User: The target is a universal stress protein from Micrococcales: MTILVAYSHTDEGAAALAHAARLSAKDAQDLVVFDLDASSTADDGSIAPGHLPEGSVADGHSVSWRGPDHQSQDAAGDLLDVAEQIGAEAIVVGVRRRSRVGKLILGSMALKIIIDANVPVIAVKAEQHER
The starting binder is a nanobody: QVQLVETGGGSVQAGDSLTLSCAASERIPNVLIMGWYRQVPGKEREPVAALLVVGGFTNYADSVEGRFTISRDNAKNTMYLRMSSLKPEDTAVYYCAAMTEGGGSPPKDYWGQGTQVTVSS

The predicted pose of the binder on its target:
Amino acid sequence: MTILVAYSHTDEGAAALAHAARLSAKDAQDLVVFDLDASSTADDGSIAPGHLPEGSVADGHSVSWRGPDHQSQDAAGDLLDVAEQIGAEAIVVGVRRRSRVGKLILGSMALKIIIDANVPVIAVKAEQHER
Amino acid sequence: QVQLVETGGGSVQAGDSLTLSCAASERIPNVLIMGWYRQVPGKEREPVAALLVVGGFTNYADSVEGRFTISRDNAKNTMYLRMSSLKPEDTAVYYCAAMTEGGGSPPKDYWGQGTQVTVSS
Repeated sequence: MTILVAYSHTDEGAAALAHAARLSAKDAQDLVVFDLDASSTADDGSIAPGHLPEGSVADGHSVSWRGPDHQSQDAAGDLLDVAEQIGAEAIVVGVRRRSRVGKLILGSMALKIIIDANVPVIAVKAEQHER
Repeated sequence: QVQLVETGGGSVQAGDSLTLSCAASERIPNVLIMGWYRQVPGKEREPVAALLVVGGFTNYADSVEGRFTISRDNAKNTMYLRMSSLKPEDTAVYYCAAMTEGGGSPPKDYWGQGTQVTVSS
């Protein structure tokens, strides 16, 4: 059984990864981390999880780190293709609220994943940044 | 101010083993990923090994799989990279790194200053 997480180098992306890792460890599931930002770097040389190799734990659970094709212009589409290829049972995505009114802020990639996925999508809400 | 400090680098012969250590000067809360990266002059820094702290998942580059082992001692706030069966192509500056989940802020990345590993044929 495999969980796919849409990671980005944002508070909501990190929250999604942390939640997906807890879920996979609890239920002894494989984890695939798709780094939506794999072709990007921060000014200070940030960690780019999408370039990490495939991993495992001793009991046979695995973690894989994936990213868009190097020429891709549609990272969310590439993620959805991976979900089908691996038979993912769920996709985990990060969302956040606007701090003043509680409305959700969905990035264009998160929205595409939610609309186009053929499996349940688990939306993880990042903690709000108060004004 | 949190600093990551690598130790254990040095010069060895092909086939030898070496263990790198990475200690944080202060506890870093909410660490999500810890890892080792390496860089050969004139080339891009590349990932070598990573630990997804939640769940204990480990990853290794194909070039080091089966030879290198990442581990963590939570009590000592220290991460290790045990390198065995070293090859001349493992020669590089090795950096440890940590990424936090933010806890209400964007993730923050911490990098060490690097330690040289040199493997002679």
Where do they meet?

Model: All structures and binding outcomes here are computed, not measured. Numbering is sequential along each chain, with no antibody scheme. The binder's Leu32, Leu52 and Val54 lie against a target helix that includes Ala14 to Arg22. CDR2 also reaches the target strand around Val63, while CDR3 meets the target loops around His9 and Ile47. Each variant is built on and compared with the incumbent, the best design so far.

User: Does Leu32Asp + Glu101Val + Pro107Leu hurt binding?

Model: Yes, predicted binding suffers badly. In the incumbent, CDR1's Leu32 rests on target Ala14, Leu17 and Ala18. In CDR3, Glu101 forms a salt bridge with target Arg22, and Pro107 meets target His9 and Thr10. The variant cannot be placed reliably, but burying a charge and removing a salt bridge are plausible costs.

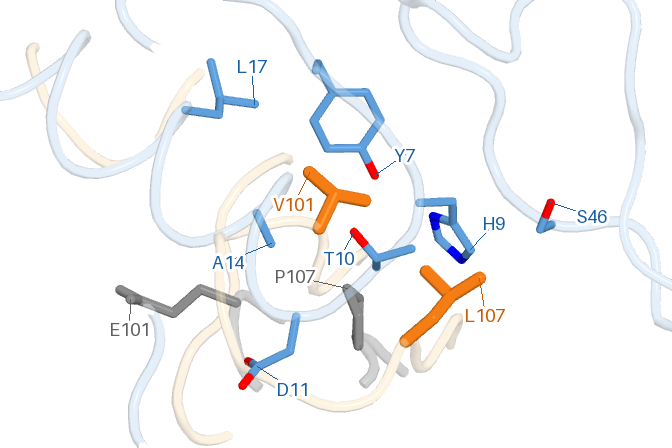
Glu101Val and Pro107Leu overlaid on the incumbent's pose near target His9, Thr10 and Ala14, with old side chains gray, new ones orange and target residues blue. In every panel, a dashed line is a polar contact in that particular model; the text counts only contacts that most of the models share.

User: Should I expect Phe57Tyr + Ala98Gly + Pro106Arg to leave binding intact, or change it?

Model: Expect a large change for the worse. CDR2's Phe57 lies against target Val57, Ser62 and Val63, whereas both CDR3 positions only graze the target. An added hydroxyl may suit that greasy patch poorly, but no dependable structure emerges, and no single mutation can be blamed.

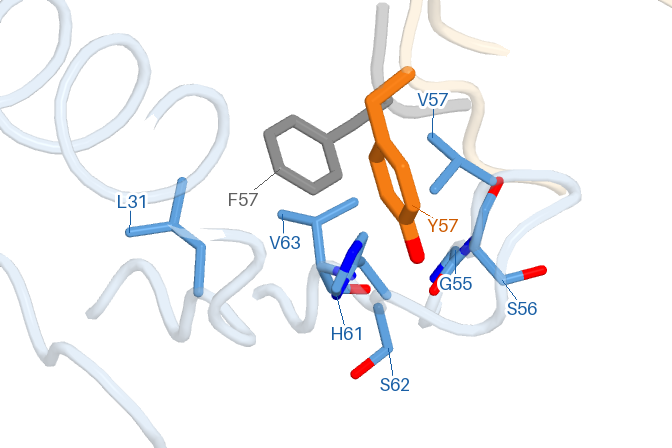
Phe57Tyr overlaid on the incumbent's pose near target Val57, Ser62 and Val63.

User: Were the binder to carry Met99Phe, how would it fare?

Model: Likely far worse than the incumbent. CDR3's Met99 fits against target Tyr7 and His9. The ring's contacts are uncertain; perhaps this interface, as arranged, accommodates a flexible chain more easily.

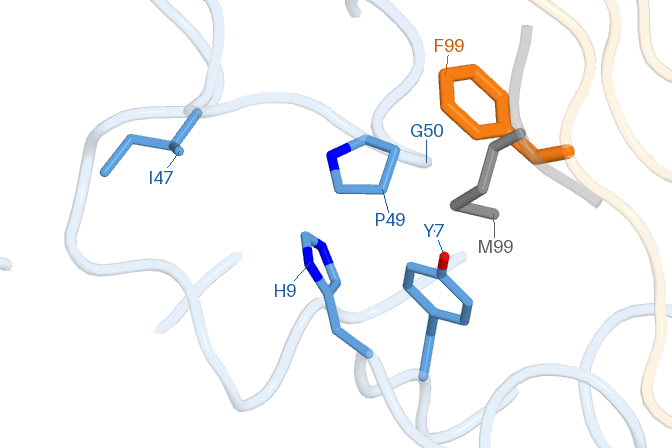
Met99Phe near target Tyr7, His9 and Pro49.

User: Is complex formation favoured or disfavoured by Gly102Lys?

Model: Strongly disfavoured, in the prediction. CDR3's Gly102 only brushes target Asp11, and the variant has no reliable placement, so contacts offer no explanation. The loop may need glycine's backbone freedom.

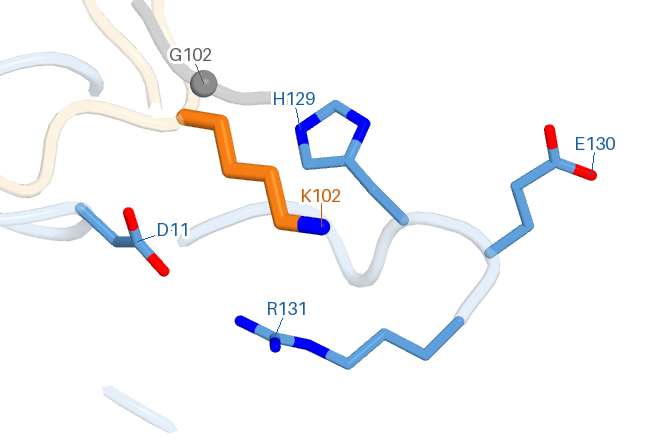
Gly102Lys near target Asp11, His129 and Glu130.

User: Judge the Phe57Leu variant: does binding drop?

Model: Yes, predicted binding drops steeply. No convincing complex remains to inspect. Leucine is still hydrophobic, so the ring's size or flatness probably matters against target Val57, Ser62 and Val63.

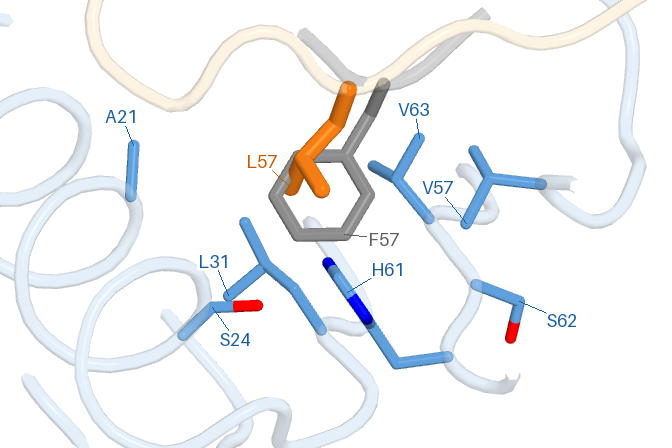
Phe57Leu near target Val57, Ser62 and Val63.

User: Does Leu52Ile + Val54Pro + Asn59Ile hurt binding?

Model: No, it is predicted to help, and this CDR2 variant becomes the incumbent. Ile59 gives up hydrogen bonds to target Pro53 and Trp65 but nestles against both, plus target Gly55 and Ser64. Ile52 keeps target Leu17 and trades target Ala21 for Leu52. Pro54 sits on target Ala18 and Arg22, and the binder's Phe57 now reaches target His61. Better nonpolar packing and a stiffer loop may both contribute, though their effects cannot be separated.

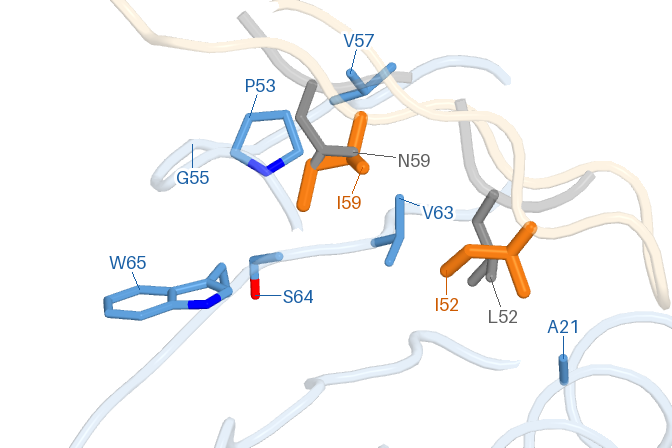
Asn59Ile and Leu52Ile near target Ala21, Pro53 and Trp65.

User: Should I expect Gly55Leu + Pro107Val to leave binding intact, or change it?

Model: Expect it to become much worse. CDR2's Gly55 skims target Ala21 and Ala25, while Pro107 contacts target His9 and Thr10. Leucine could crowd the helix, or valine could loosen CDR3, but there is no trustworthy structure to settle it.

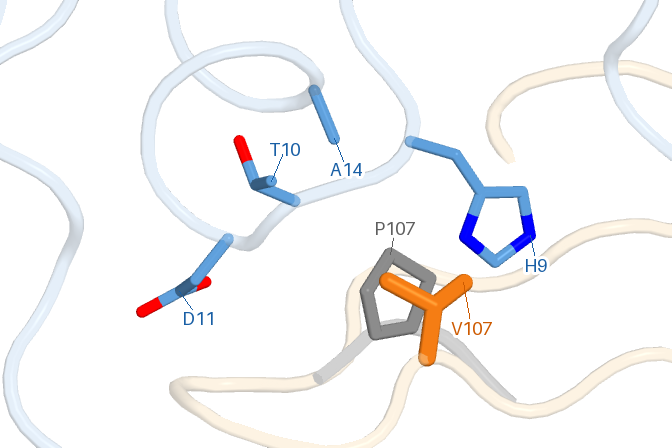
Pro107Val overlaid on the incumbent's pose near target His9, Thr10 and Asp11.

User: With Ile33Phe + Phe57Asn, how would the binder fare?

Model: Likely far worse than the incumbent, whose Phe57 fills a pocket of target Ala21, Ser24, Ala25, Leu31, His61 and Val63. Asn57 hydrogen-bonds to that histidine and touches that valine, leaving the rest. In CDR1, Phe33 reaches target Pro49 but loses target Tyr7, Leu17 and Leu52. The new hydrogen bond apparently cannot repay the lost packing.

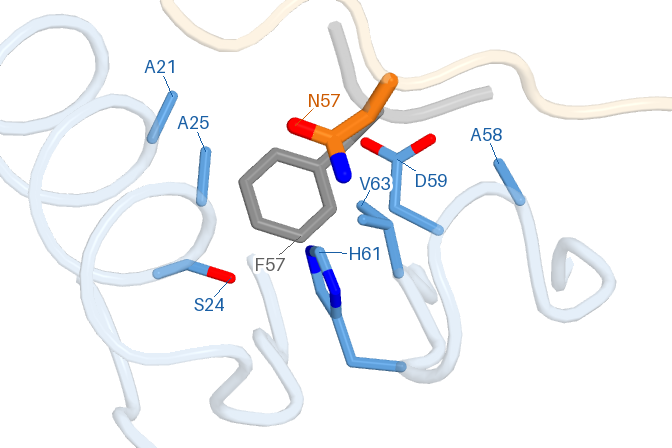
Phe57Asn near target Ala21, His61 and Val63.

User: On this incumbent, is complex formation favoured or disfavoured by Phe57Leu?

Model: Heavily disfavoured, as modelled. Leucine keeps target Ala21 and Ala25 but misses target Ser24, Leu31, His61 and Val63, and the binder's Ile59 slips off target Ser64 and Trp65. Leucine seems too short to bridge helix and strand.

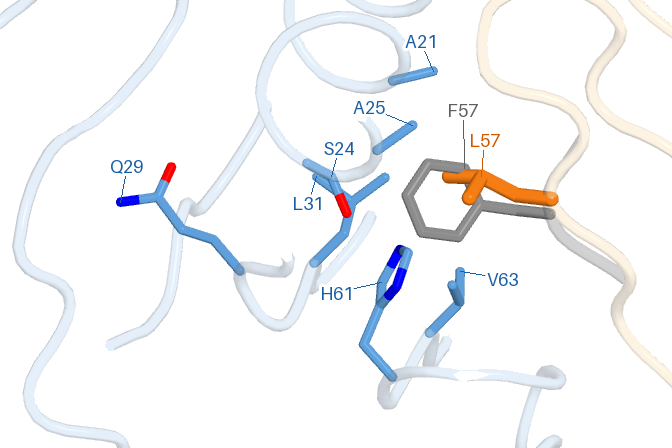
Phe57Leu near target Ala21, Ala25 and Leu31.

User: Judge Met99Phe + Asp109Tyr: does binding drop?

Model: No, predicted binding climbs, and both CDR3 mutations carry forward. Phe99 keeps methionine's contacts with target Tyr7, His9, Pro49 and Gly50. Tyr109 gives up a hydrogen bond to target His9 and lies against target Ala48 and Pro49; aromatic rings often pair well with proline. Met99Phe alone fares badly in the starting design, so its effect probably depends on Tyr109 or the altered CDR2.

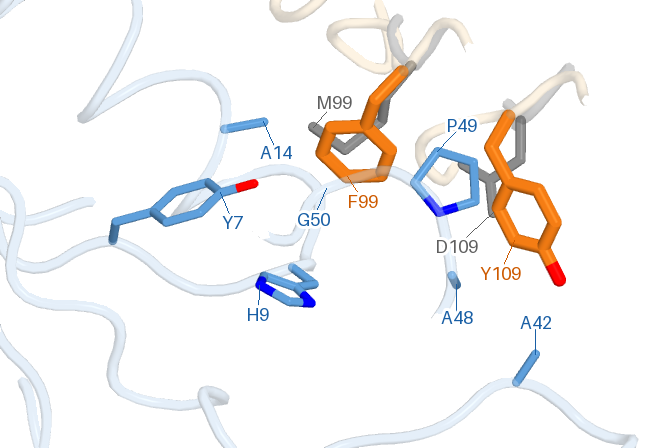
Met99Phe and Asp109Tyr near target Tyr7, His9, Ala48 and Pro49.

User: Does Ile59Val hurt binding?

Model: Yes, it is predicted to hurt. Ile59 spans target Pro53, Gly55, Val63 and Ser64, while valine retains only the proline. Isoleucine's extra carbon seems to supply the reach from loop to strand.

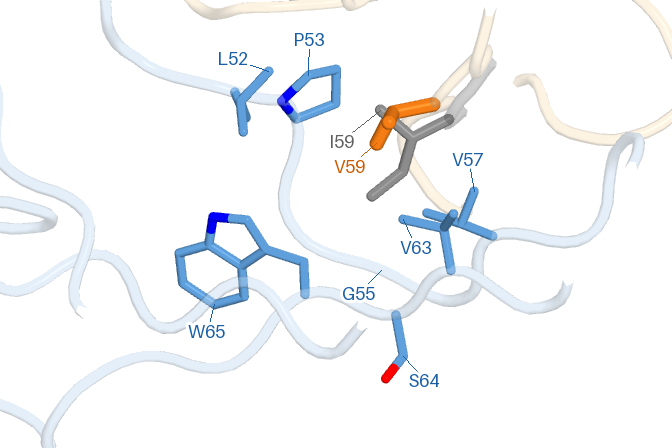
Ile59Val near target Pro53, Val63 and Ser64.

User: Should I expect Thr58Lys to leave binding intact, or change it?

Model: Expect a change for the better, making this the incumbent. Either residue at this CDR2 position only grazes target Val57 and Val63, so direct contacts do not explain the gain. Elsewhere, the binder's Ile52 picks up target Leu17, and its Gly103 backbone hydrogen-bonds to target Asp11. A positive charge might also suit this acidic target.

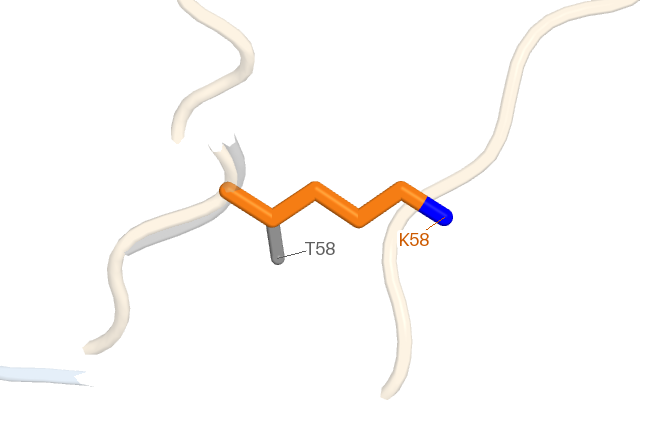
Thr58Lys, with no target residue close enough to be drawn.

User: Were the binder to carry Phe57Leu now, beside Lys58, how would it fare?

Model: Likely far worse than the incumbent. Leucine touches target Ala21, Ala25 and Val57 but abandons the rest of the pocket, and CDR1 loses contacts with target Leu17 and Ala18. New contacts elsewhere, including binder Glu65 with target Ser56, do not appear to compensate.

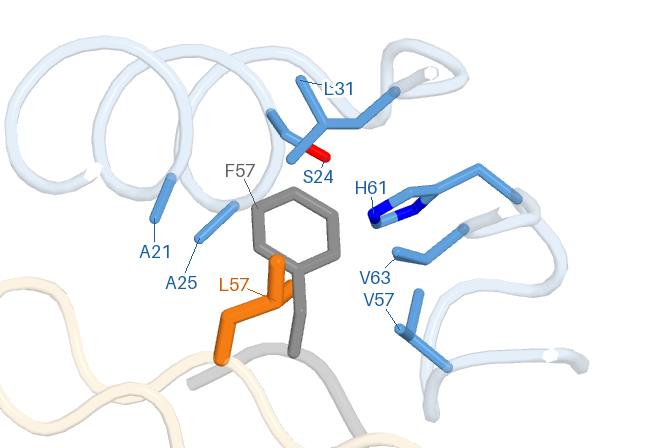
Phe57Leu near target Ala21, Ala25 and Val57.

User: Is complex formation favoured or disfavoured by Leu32Tyr + Pro54Leu + Gly55Gln?

Model: It is predicted to be strongly disfavoured. Tyr32 keeps target Ala14 but leaves target Leu17 and Ala18 for Asp11. Leu54 loses proline's seat on target Ala18 and Arg22, which Gln55 takes over. The larger side chains may disturb the close fit along the helix.

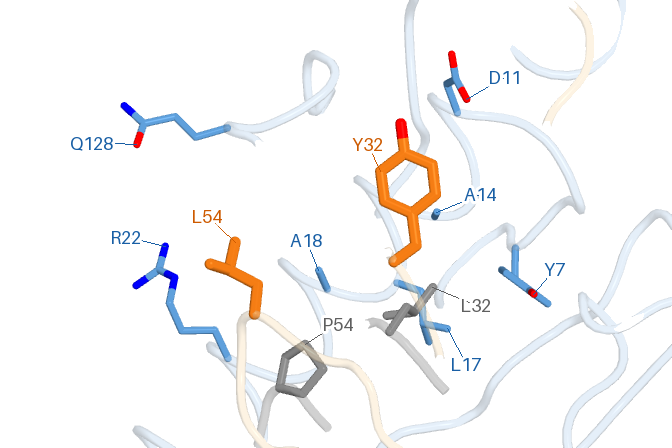
Leu32Tyr and Pro54Leu near target Ala14, Ala18 and Arg22.

User: Judge Phe57Gln + Phe99Leu + Gly103Thr: does binding drop?

Model: Yes, computed binding falls sharply. Gln57 hydrogen-bonds to the backbone of target Ala21 and touches target Val63, but fills less of the pocket. Leu99 hardly reaches target Tyr7, Pro49 and Gly50. With Thr103 present, binder residues 102 to 104 lose their backbone hydrogen bonds to target Asp11. Any of these losses could matter.

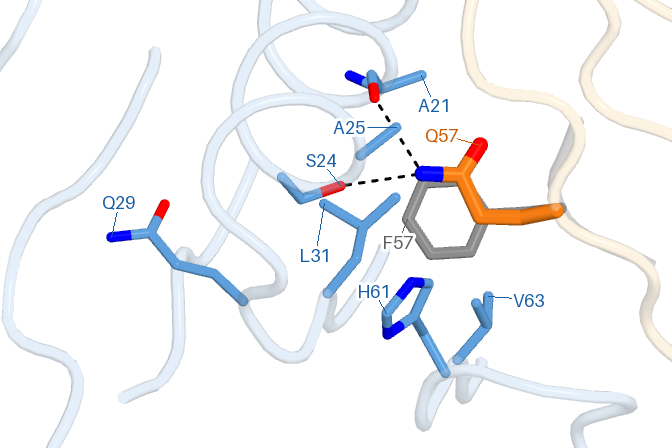
Phe57Gln near target Ala21, Leu31 and Val63.

User: Does Ile52Val hurt binding?

Model: Yes, severely, according to the prediction. Ile52 presses against target Leu17 and Leu52, which valine only skims. The binder's Ile33 and Ile59 lose contacts too, suggesting that a small gap here loosens the surrounding hydrophobic cluster.

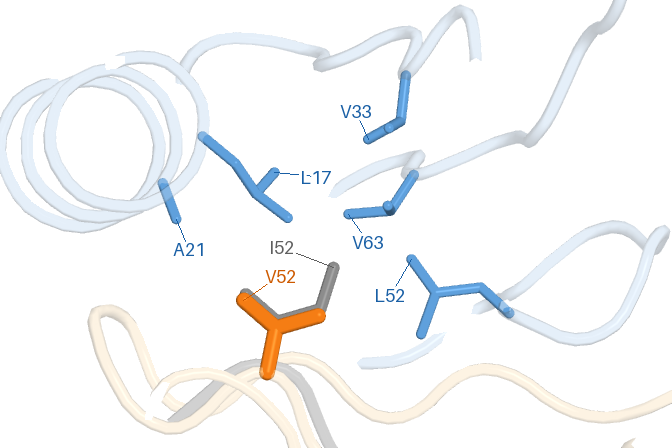
Ile52Val near target Leu17, Ala21 and Leu52.

User: Should I expect Ile59Tyr + Ala98Ile + Pro107Tyr to leave binding intact, or change it?

Model: Expect much weaker binding. Tyr59 meets target Leu52 and Pro53 but loses target Gly55 and the strand from Val63 to Trp65, perhaps because it is too bulky. Neither Ile98 nor Tyr107 makes lasting contact, whereas Ala98 brushes target Pro49 and Pro107 rests on target Thr10 and Asp11.

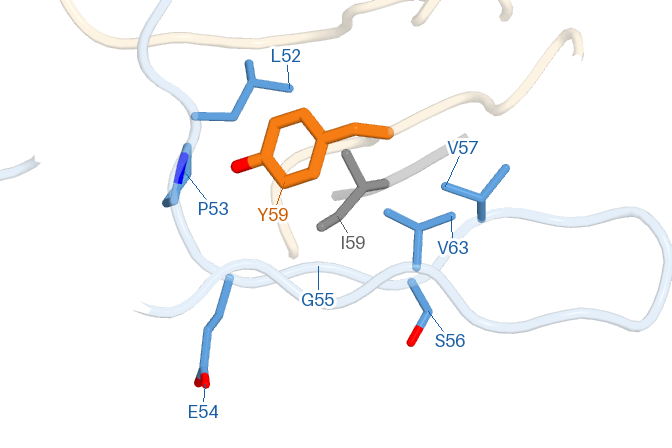
Ile59Tyr near target Leu52, Pro53 and Val63.

User: Which design is best overall?

Model: The one carrying Leu52Ile + Val54Pro + Thr58Lys + Asn59Ile + Met99Phe + Asp109Tyr. It is predicted to bind far better than the start, with a confidently modelled interface.

Its sequence is: QVQLVETGGGSVQAGDSLTLSCAASERIPNVLIMGWYRQVPGKEREPVAALIVPGGFKIYADSVEGRFTISRDNAKNTMYLRMSSLKPEDTAVYYCAAFTEGGGSPPKYYWGQGTQVTVSS

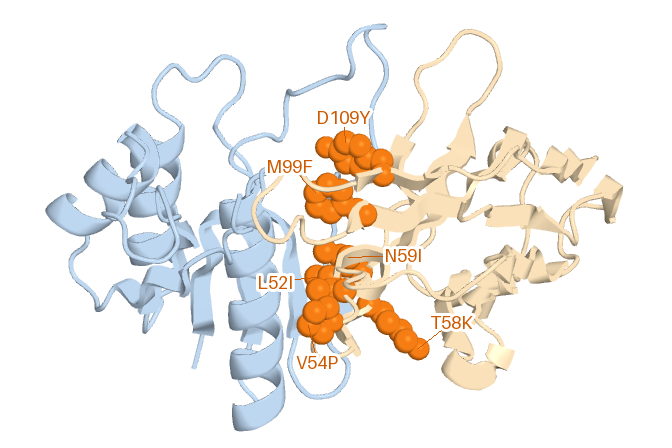
The final complex, with the target pale blue, the binder pale orange and side chains that differ from the start as orange spheres.

User: What does this target want from a binder?

Model: The predictions favour closely fitted hydrophobic side chains, most clearly in CDR2. Phe57 fills the pocket between target Ala21, Leu31 and Val63, Ile52 joins target Leu17 and Leu52, and Ile59 reaches from target Pro53 to Trp65. Lys58 is also favoured, despite little direct contact.

Other preferences rest on combined mutations and are less certain: Leu32, Ile33 and Pro54 along the target helix, Phe99 and Tyr109 together around target Pro49, Glu101 opposite target Arg22, and Pro107 beside target Thr10. The glycines at binder positions 102 to 104 offer their backbone to target Asp11 and look worth keeping.

The predictions argue against shortening the binder's Ile52 or Ile59, replacing its Phe57 even with leucine, or putting polar side chains into these nonpolar patches. They also discourage adding bulk where the binder's loops have glycine or proline.